Mutating a minibinder against a bacterial DnaJ domain-containing protein

The target is a bacterial DnaJ domain-containing protein, or possibly one domain of it: MHTVKLNGKEIKLFRDEVASHQKLAELIRKAERKCLRQLNLEDSATKAEIKARFKDLVKRHHPDLNRGDRRSEDKLREVIQAYNYLKQAGLV

The starting binder is a 94-residue minibinder: SEMRVLAIIAQVYRLGADPGKKRRLIAALRRELPKLRGYEAEGVRQLIQMAAGPPPEFPRHAARFAQAMAGLPPEERERFADRIFRIMDEVDSQ

This is the structural model for those sequences.
Amino acid sequence: MHTVKLNGKEIKLFRDEVASHQKLAELIRKAERKCLRQLNLEDSATKAEIKARFKDLVKRHHPDLNRGDRRSEDKLREVIQAYNYLKQAGLV
Amino acid sequence: SEMRVLAIIAQVYRLGADPGKKRRLIAALRRELPKLRGYEAEGVRQLIQMAAGPPPEFPRHAARFAQAMAGLPPEERERFADRIFRIMDEVDSQ
């Protein structure tokens, strides 16, 4: 990227760059927040808290304790998917 | 899926914040690159640029990575994503 004189083009380039960073950061944060909410956790949750909550939710919604309950099966799937995202993203 | 692509991007960002892990990630990706062709090779090139390039360029390279992933058939995309996660997992564990 070459430096150009300060003008409308240069200002537009900086604006586009900031928007791209902000949009990417928003997407990443939105996905993390969604997954944390699916585990009933605050944005400040630590790795240890995320692991502990996952284990608790798996126990609560395990088929052995909730045989035939569709909502528990859907919740368990949701919990597993949320945890997998957090793990793959390096937050666990 | 879109979530897995986003997870890879987020993990590259986090690994890149640690100088030692950043170096190991770049080295591991460079070792993989010659083994790959087409959209997989392009994807790895973009991951390298995200990790090694100037911070302002990160979103552009992340977008190009996502485009390369989208160019793969679904089964190949998932296998490739798994390959990248294994690399990143190994880097993160050290």

All structures and binding outcomes described here are computed predictions, not measurements.

The first design carries Y13→E in the binder's first helix. Its predicted affinity comes out about even with that of the starting binder, which remains the incumbent, the best design so far. The tyrosine has no steady contact, whereas the glutamate hydrogen-bonds to target H21 in a shifted pose, without evident net benefit.

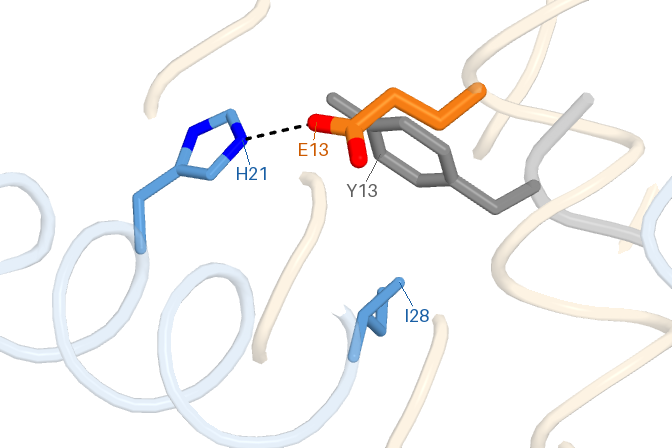
Y13→E near target H21 and I28, with the old side chain gray, the new one orange and target residues blue. In every panel, a dashed line is a polar contact in that particular model; the text follows the consensus of the predictions, so the two can differ.

Together, M3→I and Q11→F are predicted to leave the binder holding the target less tightly. In the incumbent, M3 rests against target A31 and Y85, and Q11 against target A89, but the variant cannot be placed reliably. Either the branched isoleucine or the bulky phenylalanine could be responsible, and neither is kept.

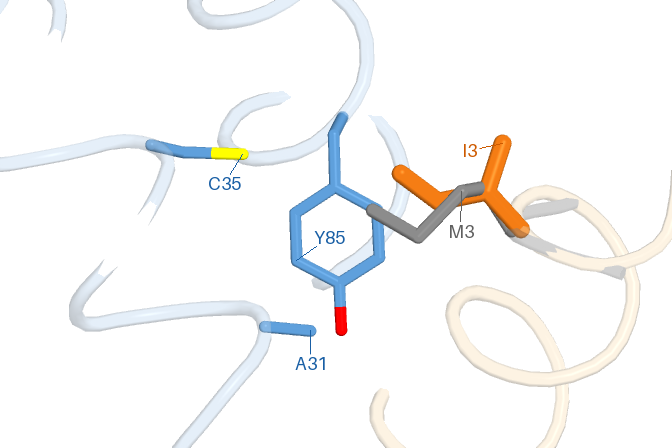
M3→I overlaid on the earlier pose, near target A31, C35 and Y85.

The binder's third helix is altered by Q46→E. Its modelled grip stays much as it was, and the incumbent stands. Neither residue steadily touches the target. The pose moves and binder L6 gains contact with target L6 and Y85, to no apparent advantage.

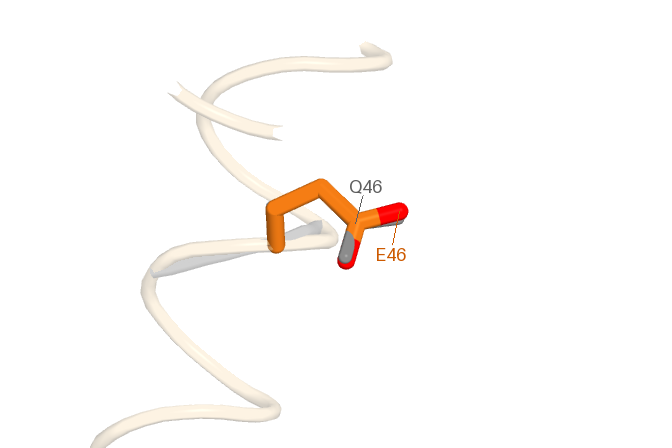
Q46→E, with the old binder overlaid on the new pose and no target residue nearby.

Versus the incumbent, Q11→L is predicted to bind worse and is dropped. The glutamine lies against target A89, while the leucine variant finds no dependable binding mode. Leucine is similar in size but cannot hydrogen-bond through its side chain, which suggests that this site needs more than nonpolar packing.

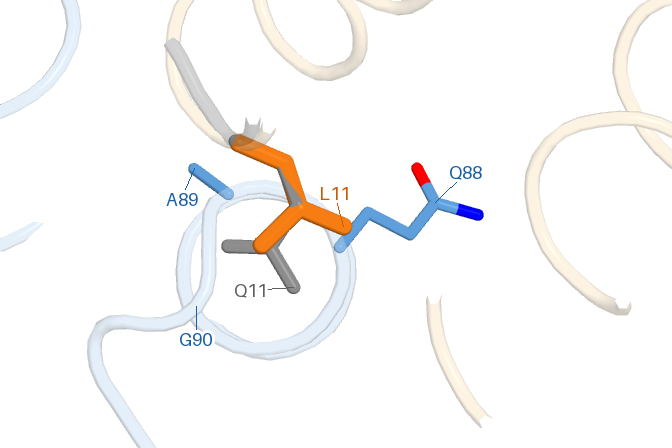
Q11→L overlaid on the earlier pose, near target Q88, A89 and G90.

With P56→E in the fourth helix, computed affinity comes out roughly level, so the proline stays. Neither side chain makes a lasting target contact. As the pose adjusts, binder R14 meets target G90 and binder L6 leaves target I28, changes that may offset each other.

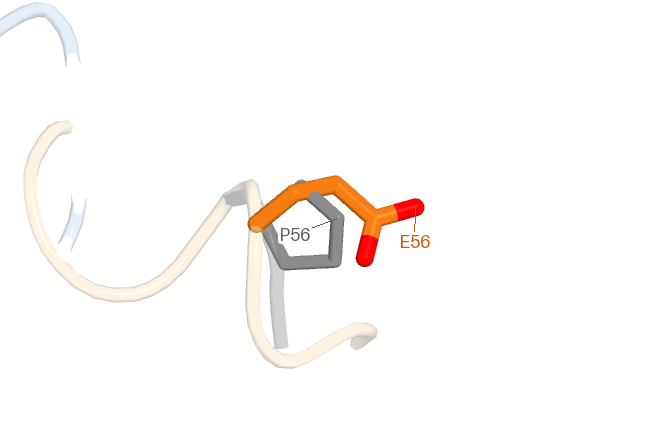
P56→E, with the old binder overlaid on the new pose and no target residue nearby.

The pair A10→F and R14→I is expected to leave binding far weaker and is discarded. Binder A10 sits against target I28, while binder R14 forms a salt bridge with target E32, hydrogen-bonds to the A89 backbone and touches L91. The variant has no trustworthy pose. Crowding by phenylalanine and loss of the arginine's polar bonds are both plausible causes.

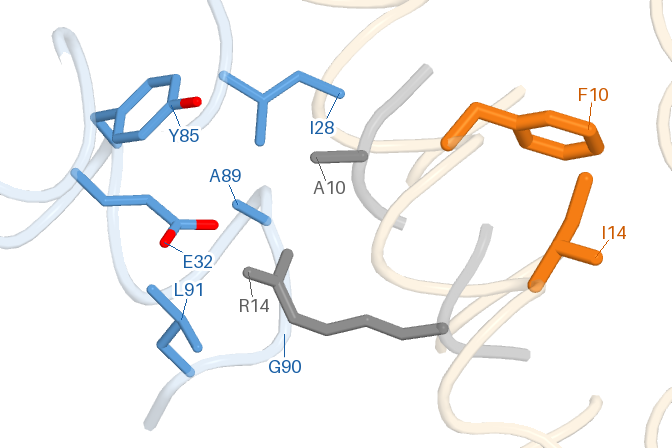
A10→F and R14→I overlaid on the earlier pose, near target I28, E32, A89 and L91.

The next design introduces Q11→E. Its predicted grip loosens, and the glutamine is retained. The contact with target A89 gives way to an uncertain placement of the whole binder. Glutamate preserves glutamine's shape, so its negative charge or its lack of a hydrogen-bond donor is the likely difficulty.

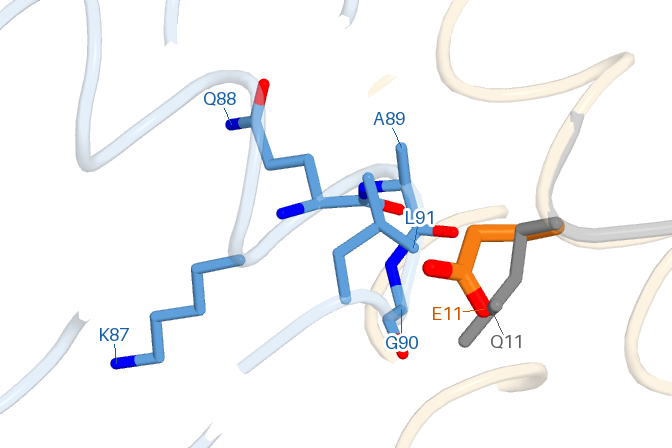
Q11→E overlaid on the earlier pose, near target K87 through L91.

Against the incumbent, M3→L binds about equally well in the prediction and is not adopted. Leucine keeps the methionine's contact with target Y85 but not with A31. In the shifted pose, binder I9 and A66 reach target F14 and binder Q67 reaches target R15, perhaps compensating.

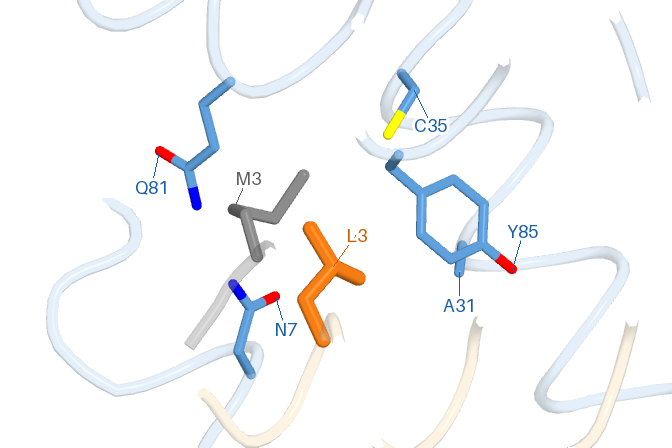
M3→L near target A31, C35 and Y85.

The modelled affinity of a design combining P55→H and F58→Y comes out about even, leaving the incumbent in place. Where the proline only grazes target H21, the histidine engages it through a backbone hydrogen bond. The tyrosine keeps the phenylalanine's contact with target L24 and adds H21, and the pose shifts to bring binder L6 against target Y85. The contacts do not explain why these additions bring no gain.

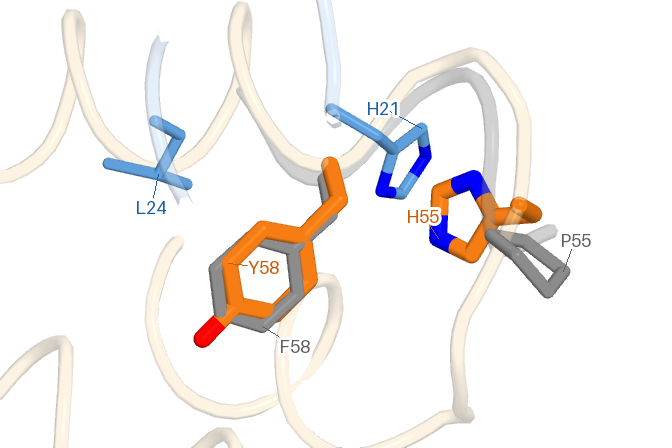
P55→H and F58→Y near target H21 and L24, with the old binder overlaid on the new pose.

A10→H with P55→F is expected to leave binding about as tight as before, and neither is kept. The histidine retains the alanine's contact with target I28, adds A89 and L91, and hydrogen-bonds to Y85, while the phenylalanine settles against target H21. The pose shifts, however: binder L6 loses target I28, binder A7 loses target A89, and binder R14 trades target L91 for G90. The larger residues seem mainly to redistribute the packing.

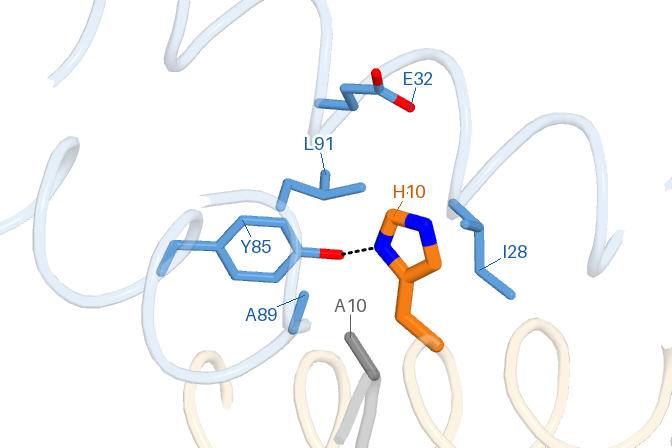
A10→H near target I28, Y85, A89 and L91.

The binder is next altered by Q11→R. Its predicted grip tightens greatly, and this design becomes the incumbent. In a shifted pose, arginine keeps the contact with target A89 and adds a hydrogen bond to the backbone of target Q88. These residues end a helix, where exposed carbonyls generally welcome a long, positively charged donor. That would also explain why leucine and glutamate, whose side chains cannot donate, fare worse than glutamine.

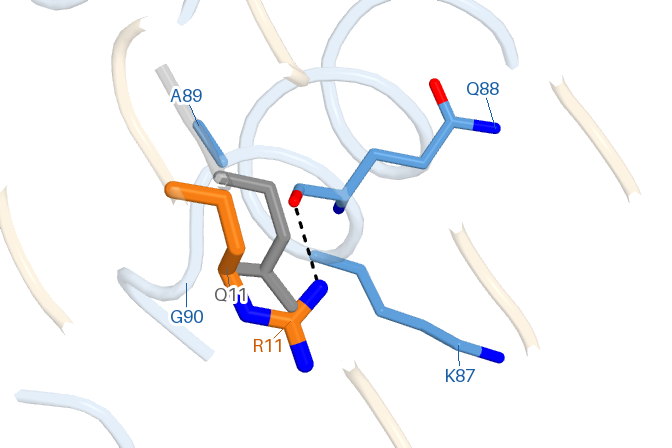
Q11→R near target K87, Q88, A89 and G90.

Versus this new incumbent, M3→H is predicted to bind about equally well, so methionine remains. Both side chains lie against target Y85, and histidine also touches target T3. As with leucine earlier, covering that tyrosine may be enough at this position.

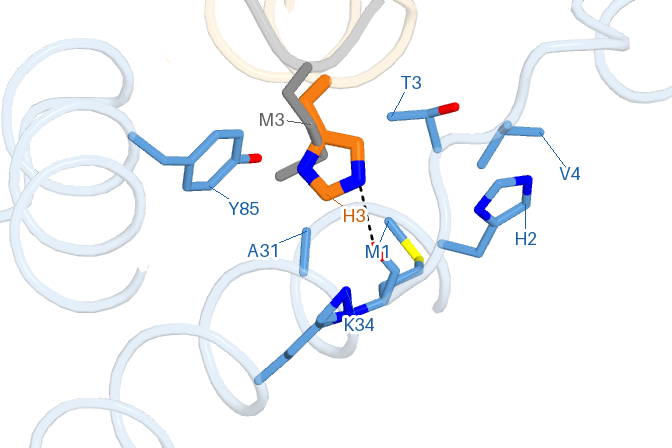
M3→H near target T3, A31 and Y85.

The computed affinity of the design carrying I8→A and Y13→E comes out ahead, and both mutations join R11 in the incumbent. Binder position 8 has no steady target contact before or after. The tyrosine by now rests on target H21, whereas the glutamate only brushes H21 and I28, so these contacts do not explain the gain. Y13→E alone was neutral in a different background, and neither mutation can be given the credit.

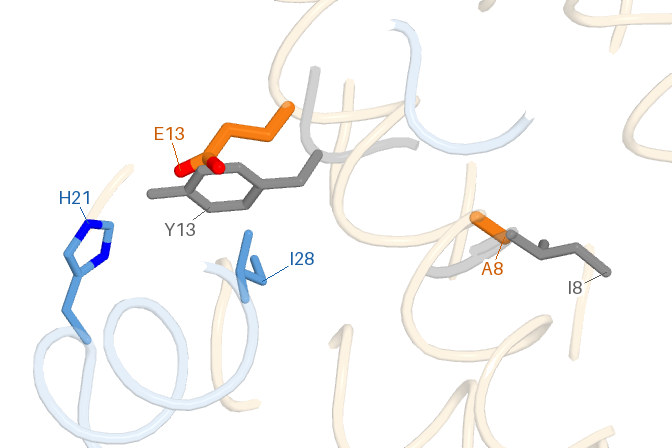
I8→A and Y13→E, shown with target H21 and I28.

L6→R with R14→K is predicted to leave the binder attached far less tightly, and both are rejected. Binder L6 had nestled among target L6, L27 and I28, and binder R14 had bonded to target E32 and the A89 backbone. No reliable complex emerges for the variant. Arginine may be unwelcome in that nonpolar patch, and lysine, though still positive, may be unable to bridge both polar partners.

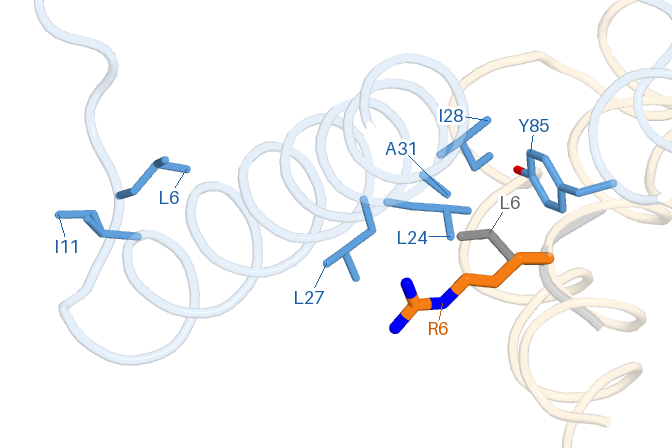
L6→R near target L6, L27 and I28.

The binder then receives L36→Y in a loop and G71→A in the fourth helix. Its modelled grip is essentially unchanged, and the incumbent stands. Neither position holds a target contact in either form. Elsewhere, binder Q67 gains a hydrogen bond to the backbone of target R15, while binder E2 loses one to that of target G8.

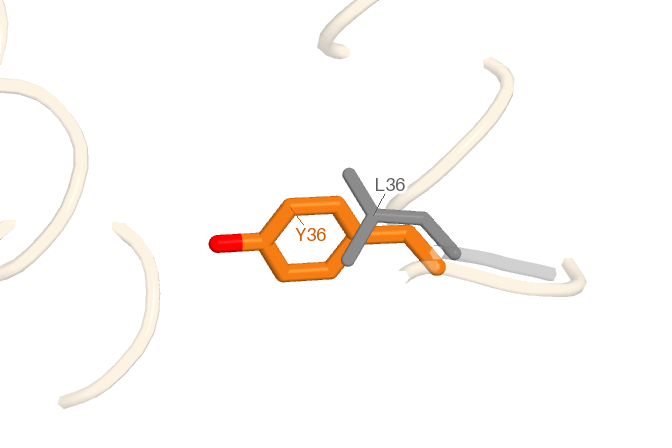
L36→Y, with no target residue close enough to show.

Compared with the incumbent, L6→D is predicted to bind far worse and is discarded. Aspartate still touches target L6 and hydrogen-bonds to the N7 backbone, but gives up L27 and I28. Binder E2, A7 and I9 lose contacts with target G8, A89 and L24, respectively. New fourth-helix contacts, including a salt bridge from binder R60 to target E17, do not compensate. This single mutation suggests that position 6 needs hydrophobic packing.

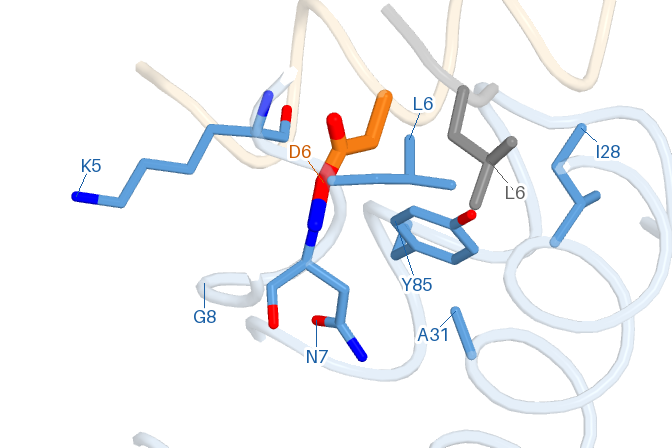
L6→D near target L6, N7 and I28.

With L6→A and A10→R, predicted affinity comes out far behind, and neither is carried forward. Of the leucine's three target partners, alanine keeps only I28. The arginine preserves position 10's contact with target I28, adding A89 and a salt bridge to E32. The pose shifts, making some new contacts but parting binder F58 from target L24 and binder P59 from target S20. Lost nonpolar bulk at position 6 is a plausible cause, though the arginine may contribute.

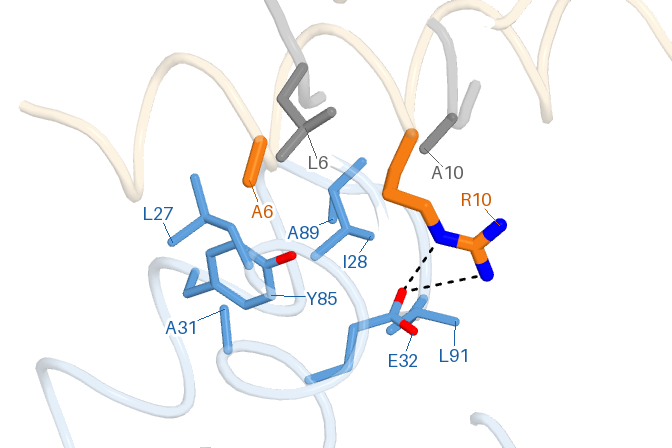
L6→A and A10→R near target L27, I28, E32 and A89.

R11→I together with P59→E is expected to leave the target held far less tightly, so the incumbent is kept. The variant cannot be positioned with confidence. Isoleucine cannot reproduce the arginine's hydrogen bond to the backbone of target Q88, and glutamate replaces a compact proline lying against target S20 and H21. The result agrees with the other nonpolar substitutions at position 11, but the two effects cannot be separated.

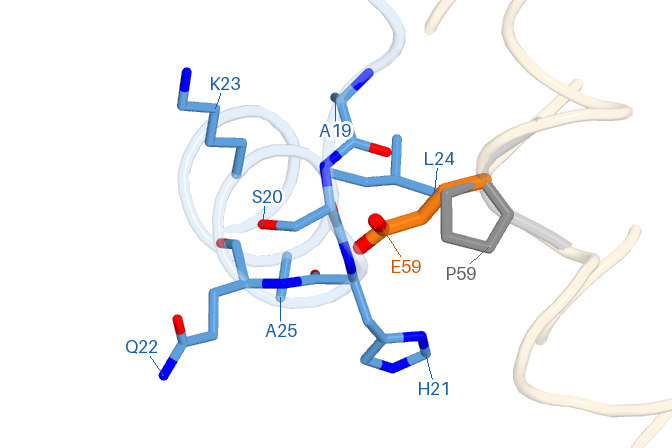
P59→E overlaid on the earlier pose, near target S20, H21 and L24.

The best design overall carries I8→A, Q11→R and Y13→E, and is predicted, with a confidently modelled interface, to bind far better than the starting binder: SEMRVLAAIARVERLGADPGKKRRLIAALRRELPKLRGYEAEGVRQLIQMAAGPPPEFPRHAARFAQAMAGLPPEERERFADRIFRIMDEVDSQ

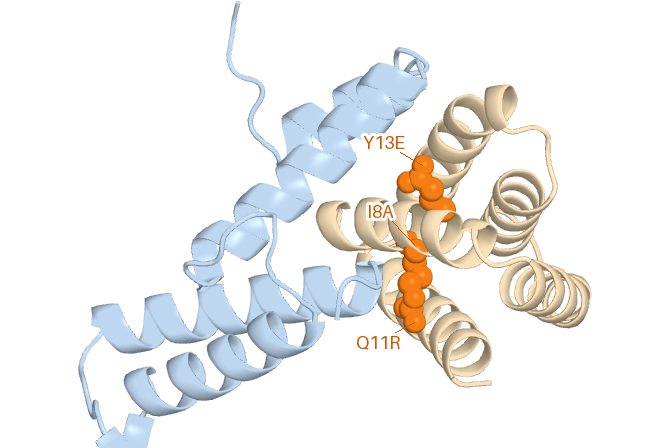
The final complex, with the target pale blue, the binder pale orange and side chains that differ from the start as orange spheres.

The predictions favor a binder whose first helix lays nonpolar side chains across the target's hydrophobic surface. Binder L6 covers target L6, L27 and I28, supported by I9 on target F14 and L24, A7 on target Y85, Q88 and A89, and A10 on target I28. Position 3 can meet target Y85 with methionine, leucine or histidine. From the fourth helix, F58 rests on target L24 and P59 on target S20 and H21.

Beside this packing, the predictions favor long, positively charged hydrogen-bond donors. Binder R11, reaching the backbone of target Q88, gives the clearest single gain. Binder R14 links target E32 to the A89 backbone and appears worth preserving, although it is never mutated alone. The changes to avoid are acidic or nonpolar residues at position 11 and aspartate at position 6, where paired mutations also caution against arginine and alanine. Extra contacts around target H21 bring no predicted advantage by themselves.